The target is the DNA-binding transcriptional regulator ModE from Comamonas: MSNTPSRSNLASPEVKLRMRVMAGDIIAIGPGKIELLETINETKSIAAAAKSLGMSYRRAWLLVDGVNHALNKPAVITSTGGSHGGGTELTETGHLVIALYRRIEQHALRACKADLDKLVALVHSS

The starting design is a 65-residue minibinder: MSEIEKEVLKLVEEVKKEGENDPSAKYIAEHIKNRAKEIKDPEILELFLISVKNILEKILKELKQ

Structure prediction before any mutation:
Amino acid sequence: MSNTPSRSNLASPEVKLRMRVMAGDIIAIGPGKIELLETINETKSIAAAAKSLGMSYRRAWLLVDGVNHALNKPAVITSTGGSHGGGTELTETGHLVIALYRRIEQHALRACKADLDKLVALVHSS
Amino acid sequence: MSEIEKEVLKLVEEVKKEGENDPSAKYIAEHIKNRAKEIKDPEILELFLISVKNILEKILKELKQ
Repeated sequence: MSNTPSRSNLASPEVKLRMRVMAGDIIAIGPGKIELLETINETKSIAAAAKSLGMSYRRAWLLVDGVNHALNKPAVITSTGGSHGGGTELTETGHLVIALYRRIEQHALRACKADLDKLVALVHSS
Repeated sequence: MSEIEKEVLKLVEEVKKEGENDPSAKYIAEHIKNRAKEIKDPEILELFLISVKNILEKILKELKQ
């Protein structure tokens, strides 16, 4: 018996895991910051990554600064006009952070699949 | 104080002056000043100062439009 008729408009349910590594109240690593790092790796530019993700350059810069500050070593560095007039690169630490995050995410989804399927089955689907 | 540090501090003050009515510009300028004081490793500080010069110059250009 359904007591919530307005839920008949829900899309098919799916699980999105959003892991966060916290340092006090600060999100040191989270899905938004990982997506930003991945996009910087593709574009080699914080400004281009911000545009691709639909956020302002100022916000993207603050997110990068926060990640670099929260880590033992910076994830993102900027050069001063080397071969291409300067550029933005992920460091070894930046690559490792992304790799670990995505691997943990996939392991968790696989390990918990049976319970996730049961949980999804409890959600209304149209 | 290094030449890049002097340049960045000058840009910080200019952004704060020109961005009197731009809260995010003021926040970023002050944040950069405070972060520069916290960084102890000279190599990391130099990398930071290079990266912030770019954002400060971009903000200043926007403020002077």

The site is a largely helical face of ModE, where Tyr57, Trp61 and Leu62 offer aromatic and aliphatic surface among the polar side chains of Arg58, Asp65 and His69. A stretch of loop and strand from Pro74 to Thr80 lies alongside. The binder's second helix runs past target Arg58, Leu62, Asp65 and His69, its third reaches from Pro74 and Thr80 to Tyr57 and Arg58, and both meet Trp61.

All structures and binding outcomes here are computational estimates, and none has been measured. Each candidate is made from, and compared with, the parent sequence, meaning the best design so far.

## Candidate 1: V52I and I59W

Both replacements enlarge side chains on the binder's third helix, where Val52 rests against target Trp61 and Ile59 against target Arg58. The candidate is predicted to bind much more weakly, so the starting design remains the parent sequence. No reliable bound arrangement emerges. Crowding is a plausible cause, though it cannot be assigned to either replacement alone.

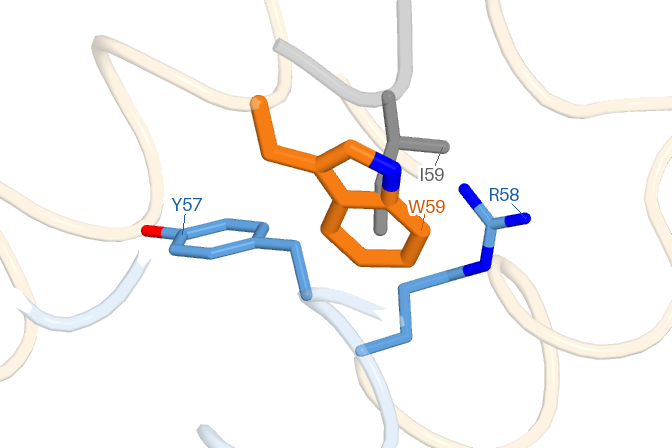
The I59W replacement, with the old side chain in gray, the new one in orange, and target Tyr57 and Arg58 in blue. Each close-up shows one of several predicted models, with close polar atoms joined by dashes; the text counts only contacts that most of the models share.

## Candidate 2: I55E and I59V

Binder Ile55, which lies against target Tyr57 and Trp61, becomes glutamate, while Ile59 loses a carbon beside target Arg58. Predicted binding is far weaker, and the pair is dropped. The binder's placement is uncertain. Burying a carboxylate against aromatic rings may be costly, and valine may cover the arginine less well.

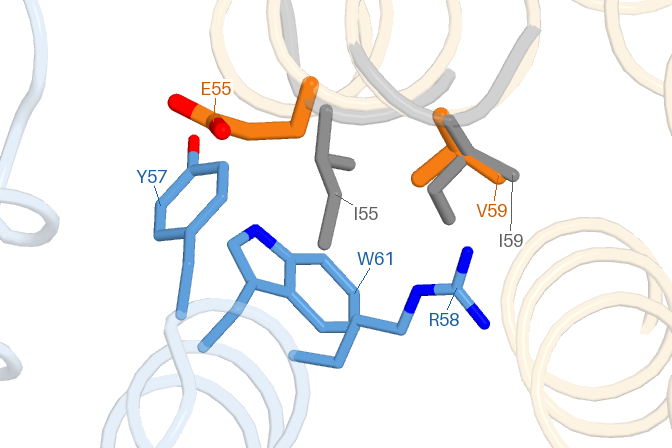
I55E and I59V near target Tyr57, Arg58 and Trp61, with the candidate laid onto the parent's pose.

## Candidate 3: R35Y and I50T

On the second helix, binder Arg35 forms a salt bridge with target Asp65 and both touches and hydrogen-bonds to His69. On the third, Ile50 contacts target Thr80. With tyrosine and threonine in their places, the design is expected to bind much more weakly and is set aside. There is no dependable complex to inspect, but tyrosine cannot supply arginine's positive charge, and threonine offers less nonpolar surface than isoleucine.

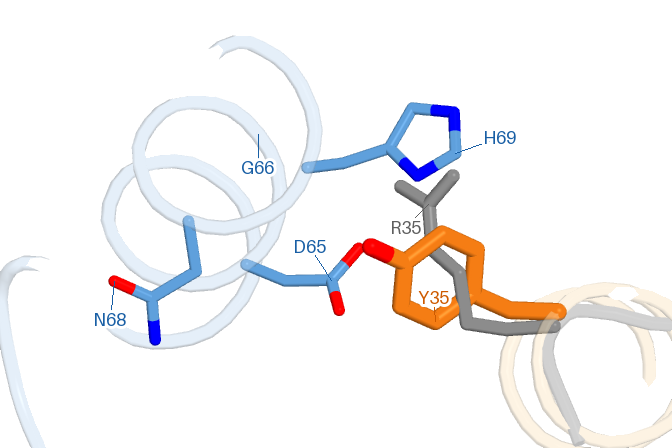
R35Y superimposed on the parent's pose, beside target Asp65, Gly66, Asn68 and His69.

## Candidate 4: F48R and I55T

Two hydrophobic residues of the binder's third helix turn polar: Phe48, which contacts target Trp61, and Ile55, which contacts Tyr57 and Trp61. This candidate is predicted to bind more weakly and is not kept.

Arg48 finds no consistent partner, Thr55 retains only Trp61, and the binder shifts. Its Ile28, Ile59 and Glu62 pick up target Trp61, Tyr57 and Ser56 respectively, while Ser24 loses its hydrogen bond to target Arg58 and Arg35 lets go of His69. Thinner hydrophobic cover on the tryptophan may be what unsettles the pose.

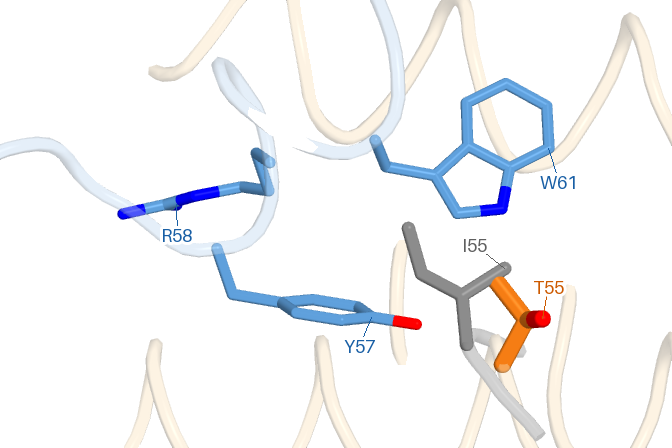
I55T with target Tyr57, Arg58 and Trp61.

## Candidate 5: A25Y

Ala25, on the binder's second helix, only grazes target Arg58. A tyrosine here gives weaker predicted binding, and alanine stays. The candidate cannot be placed on the target with confidence, which may mean that the ring needs more room than this position offers.

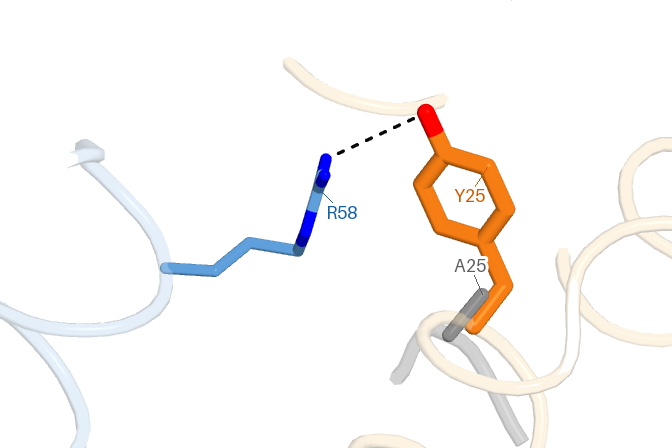
A25Y beside target Arg58.

## Candidate 6: A25E and H31F

Glutamate replaces binder Ala25 at the fringe of target Arg58. Phenylalanine replaces His31, which sits against target Trp61 and Leu62 and hydrogen-bonds to Asp65. The prediction is for much weaker binding, leaving the parent sequence unchanged. No trustworthy pose results. Phenylalanine preserves a ring but cannot make histidine's hydrogen bond, a possible cost alongside the added bulk and charge at position 25.

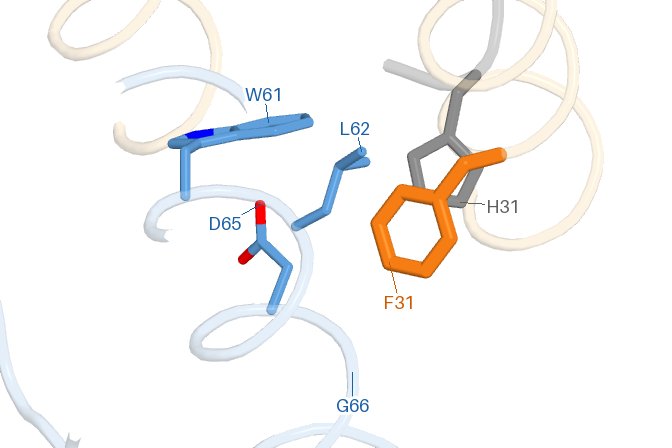
H31F among target Trp61, Leu62, Asp65 and Gly66.

## Candidate 7: A25E and E38K

These replacements alter charge at two marginal contacts on the second helix, binder Ala25 near target Arg58 and binder Glu38 near target His69. The candidate is predicted to bind far more weakly and is discarded. Its bound position is unresolved. The setbacks with tyrosine and glutamate suggest that position 25 needs to stay small, although A25E is not tested alone.

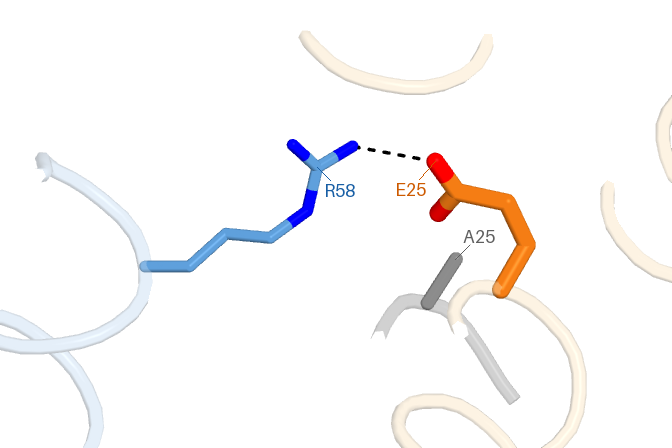
A25E next to target Arg58.

## Candidate 8: I55A

Binder Ile55, set against target Tyr57 and Trp61, is trimmed to alanine. The design is predicted to bind much more tightly and becomes the parent sequence.

Ala55 still reaches both rings. Elsewhere, binder Ser51 gains a hydrogen bond to target Trp61 and binder Ile50 adds contact with Thr78, while His31 on the second helix loses touch with Trp61. A methyl group probably lets the third helix settle closer, and alanine also favors helical structure. The glutamate and threonine tried earlier are larger and more polar, and each comes with a second replacement.

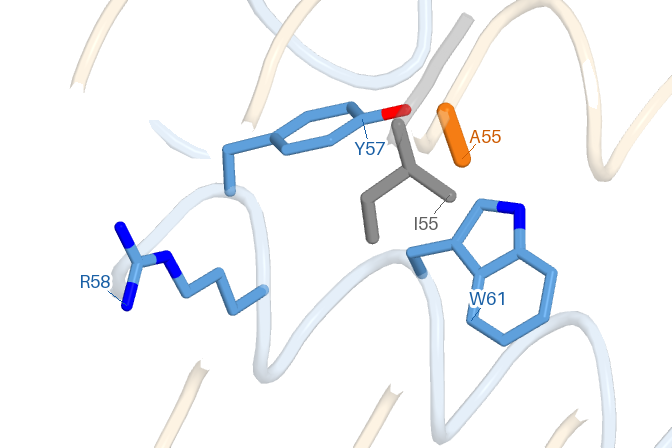
I55A facing target Tyr57, Arg58 and Trp61.

## Candidate 9: E38N and N54S

In the new parent sequence, binder Glu38 skims target His69, and Asn54 on the third helix leans on target Thr78. Shortening both makes predicted binding much weaker, so neither replacement is retained. Asn38 has no stable target contact, and Ser54 gives up Thr78 for a faint touch on Tyr57. Serine may be too short to reach the strand, though the change at position 38 could also contribute.

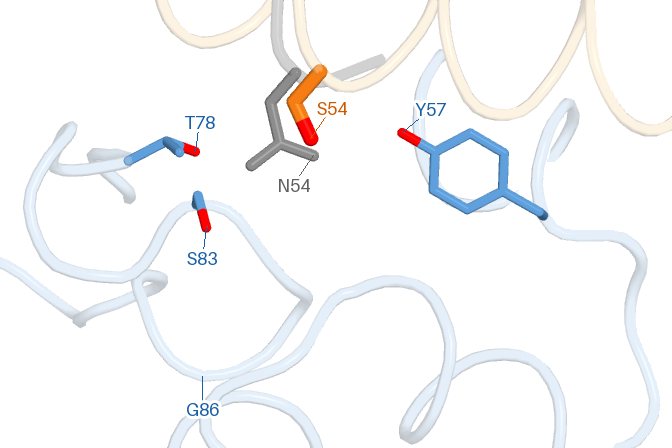
N54S with target Tyr57, Thr78, Ser83 and Gly86.

## Candidate 10: D22L and I50A

Asp22, in a binder loop, forms a salt bridge with target Arg58, and binder Ile50 lies across target Thr78 and Thr80. With leucine and alanine there, the candidate is computed to bind much more weakly and goes no further. It has no well-defined pose. The likely costs are a lost charge pair and reduced packing on the threonines, in unknown proportion.

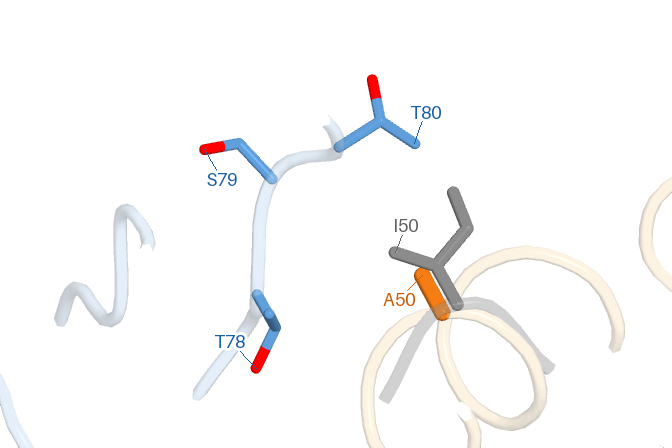
I50A overlaid on the parent's pose, by target Thr78, Ser79 and Thr80.

## Candidate 11: S24E

Binder Ser24, early in the second helix, hydrogen-bonds to target Arg58. Glutamate at this position is predicted to bind far more weakly, and serine is kept. Glu24 does lie against Arg58 and form a salt bridge with it, while binder His31 loses contact with target Leu62. These contacts do not readily explain so large a drop, but they show that a new salt bridge need not improve a design.

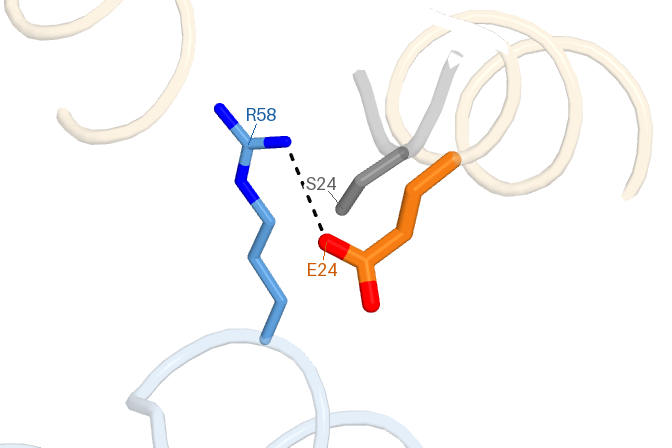
S24E alongside target Arg58.

## Candidate 12: H31D and L47I

Binder His31 touches target Leu62 and hydrogen-bonds to Asp65, while Leu47 on the third helix meets target Ile77. Much weaker binding is predicted once they become aspartate and isoleucine, and the parent sequence stands. The complex is too uncertain to read. Asp31 would plausibly repel target Asp65, and isoleucine's branching near the backbone may fit less well than leucine.

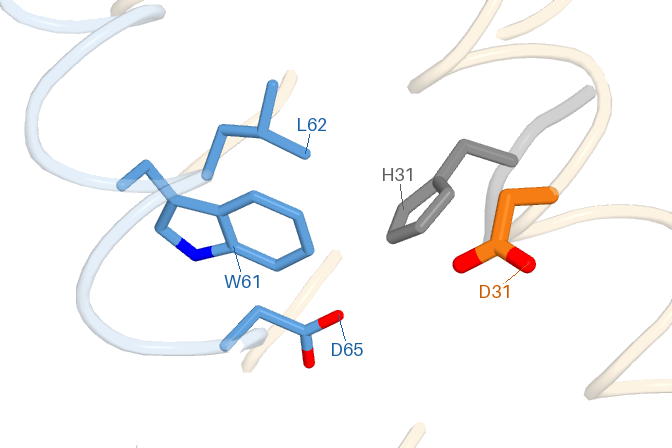
H31D near target Trp61, Leu62 and Asp65.

## Candidate 13: V52A and N54Q

On the third helix, binder Val52 contacts target Trp61 and is shortened, while Asn54 contacts target Thr78 and is lengthened by a methylene. This candidate is predicted to bind more tightly, and both replacements join I55A in the parent sequence.

Gln54 keeps the Thr78 contact and adds a hydrogen bond to the backbone of target Ser79, whereas Ala52 only brushes Trp61. The amide's longer reach is an attractive explanation, but reduced bulk near the tryptophan may also help, and the two effects are not separated.

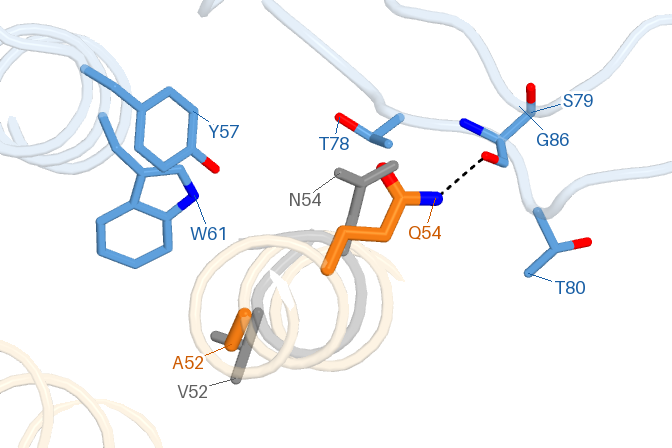
N54Q and V52A with target Tyr57, Trp61, Thr78, Ser79, Thr80 and Gly86.

## Candidate 14: I28Y

Ile28, on the binder's second helix, nestles against target Arg58 and Leu62. With tyrosine in its place, the design is expected to bind more weakly and is not adopted. Tyr28 keeps both partners and also reaches target Trp61, so lost contacts do not explain the result. The larger, more polar side chain may fit less comfortably.

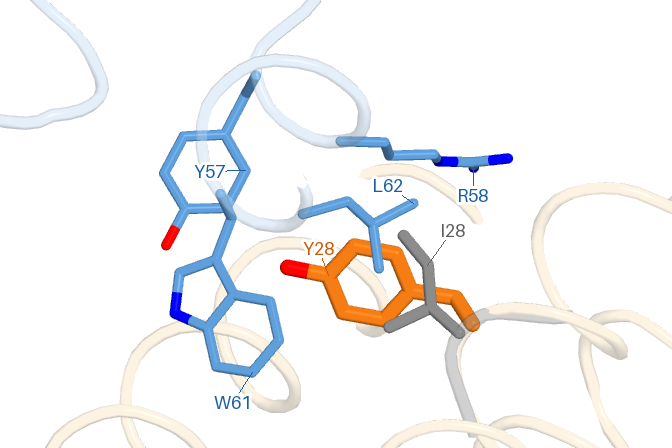
I28Y amid target Tyr57, Arg58, Trp61 and Leu62.

## Candidate 15: I50L and K58Y

Binder Ile50 now touches target Thr80, and Lys58, farther along the third helix, lies against target Tyr57. Replacing them with leucine and tyrosine leaves predicted binding about the same, so the parent sequence is retained. Leu50 preserves the Thr80 contact, and Tyr58 meets target Ala47 as well as Tyr57. Both positions seem to tolerate side chains that maintain packing, unless opposing effects cancel.

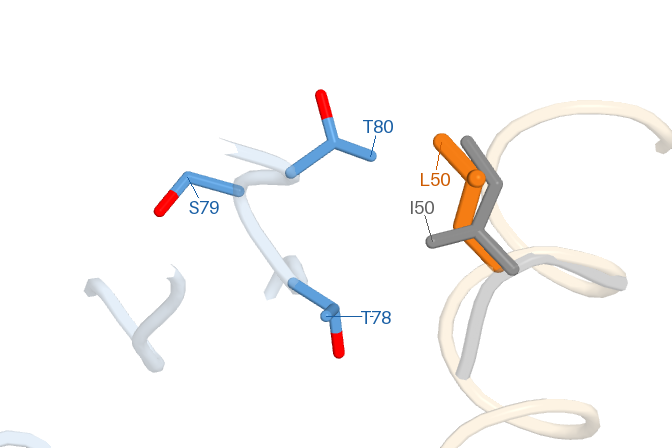
I50L beside target Thr78, Ser79 and Thr80.

## Candidate 16: D22T

Threonine replaces binder Asp22, the loop residue that pairs with target Arg58. Modelled binding is weaker, and aspartate remains. Thr22 hardly reaches the arginine and has no charge to offer it. Together with the earlier candidate containing D22L, this suggests that the salt bridge is useful.

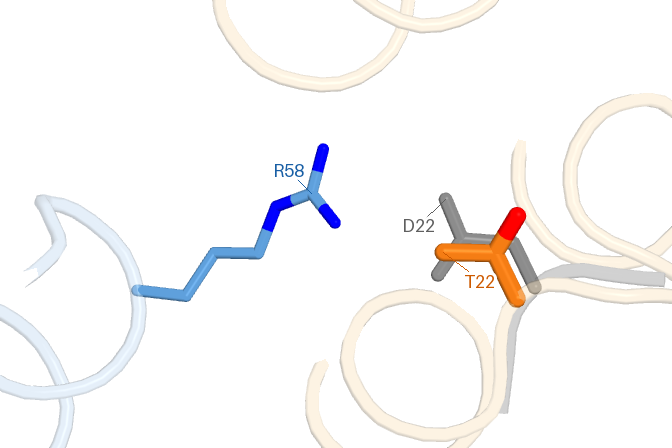
D22T close to target Arg58.

## Candidate 17: A25P and S51T

Binder Ala25, in glancing contact with target Arg58, becomes proline, and Ser51, which hydrogen-bonds to target Trp61, becomes threonine. The pair is predicted to bind much more weakly and is not carried forward. No convincing complex forms in the model. Proline may distort the second helix, while threonine's extra methyl may crowd the close approach to Trp61.

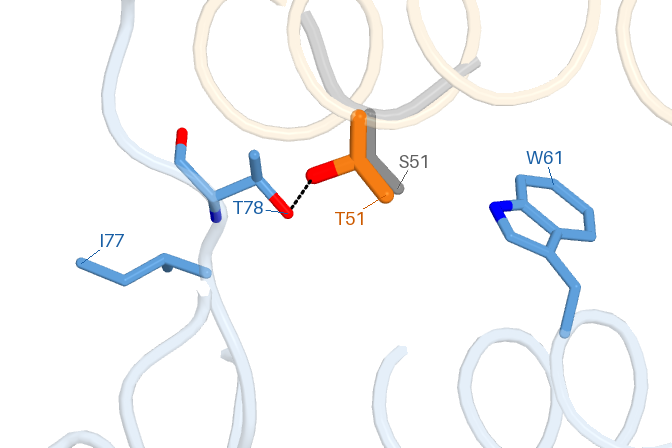
S51T with target Trp61, Ile77 and Thr78.

## The resulting design

The best design overall is candidate 13, which carries V52A, N54Q and I55A and is predicted to bind much more tightly than the starting design, with a confidently modelled interface.

Its sequence is: MSEIEKEVLKLVEEVKKEGENDPSAKYIAEHIKNRAKEIKDPEILELFLISAKQALEKILKELKQ

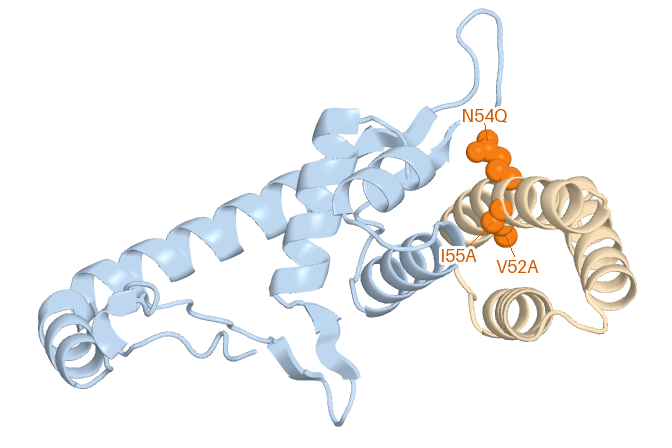
The whole final complex, with ModE in pale blue, the binder in pale orange, and side chains that differ from the start as orange spheres.

## What ModE wants from a binder

The predictions favor a close fit around target Trp61, with hydrophobic Ile32 and Phe48 on the binder and small residues at positions 51, 52 and 55. Ala55 has the clearest support, being the only isolated improvement. Ser51 supplies a hydrogen bond to the tryptophan. Along the neighboring strand and loop, the favored design uses aliphatic residues at binder positions 47 and 50, with Gln54 reaching the backbone of target Ser79, though Gln54 shares its credit with Ala52.

At the polar edges, the predictions favor keeping binder Asp22 and Ser24 around target Arg58, which also pairs with the untested Glu62. Binder His31 and Arg35 provide hydrogen bonding and positive charge opposite target Asp65, although the evidence for them comes from paired replacements. Positions 50 and 58 appear the most accommodating.

The computed outcomes argue against larger residues or proline at binder position 25, glutamate at 24, tyrosine at 28 and, less directly, charged side chains against Trp61. Added contacts alone are a poor guide on this surface, where the largest predicted gain comes from making a side chain smaller.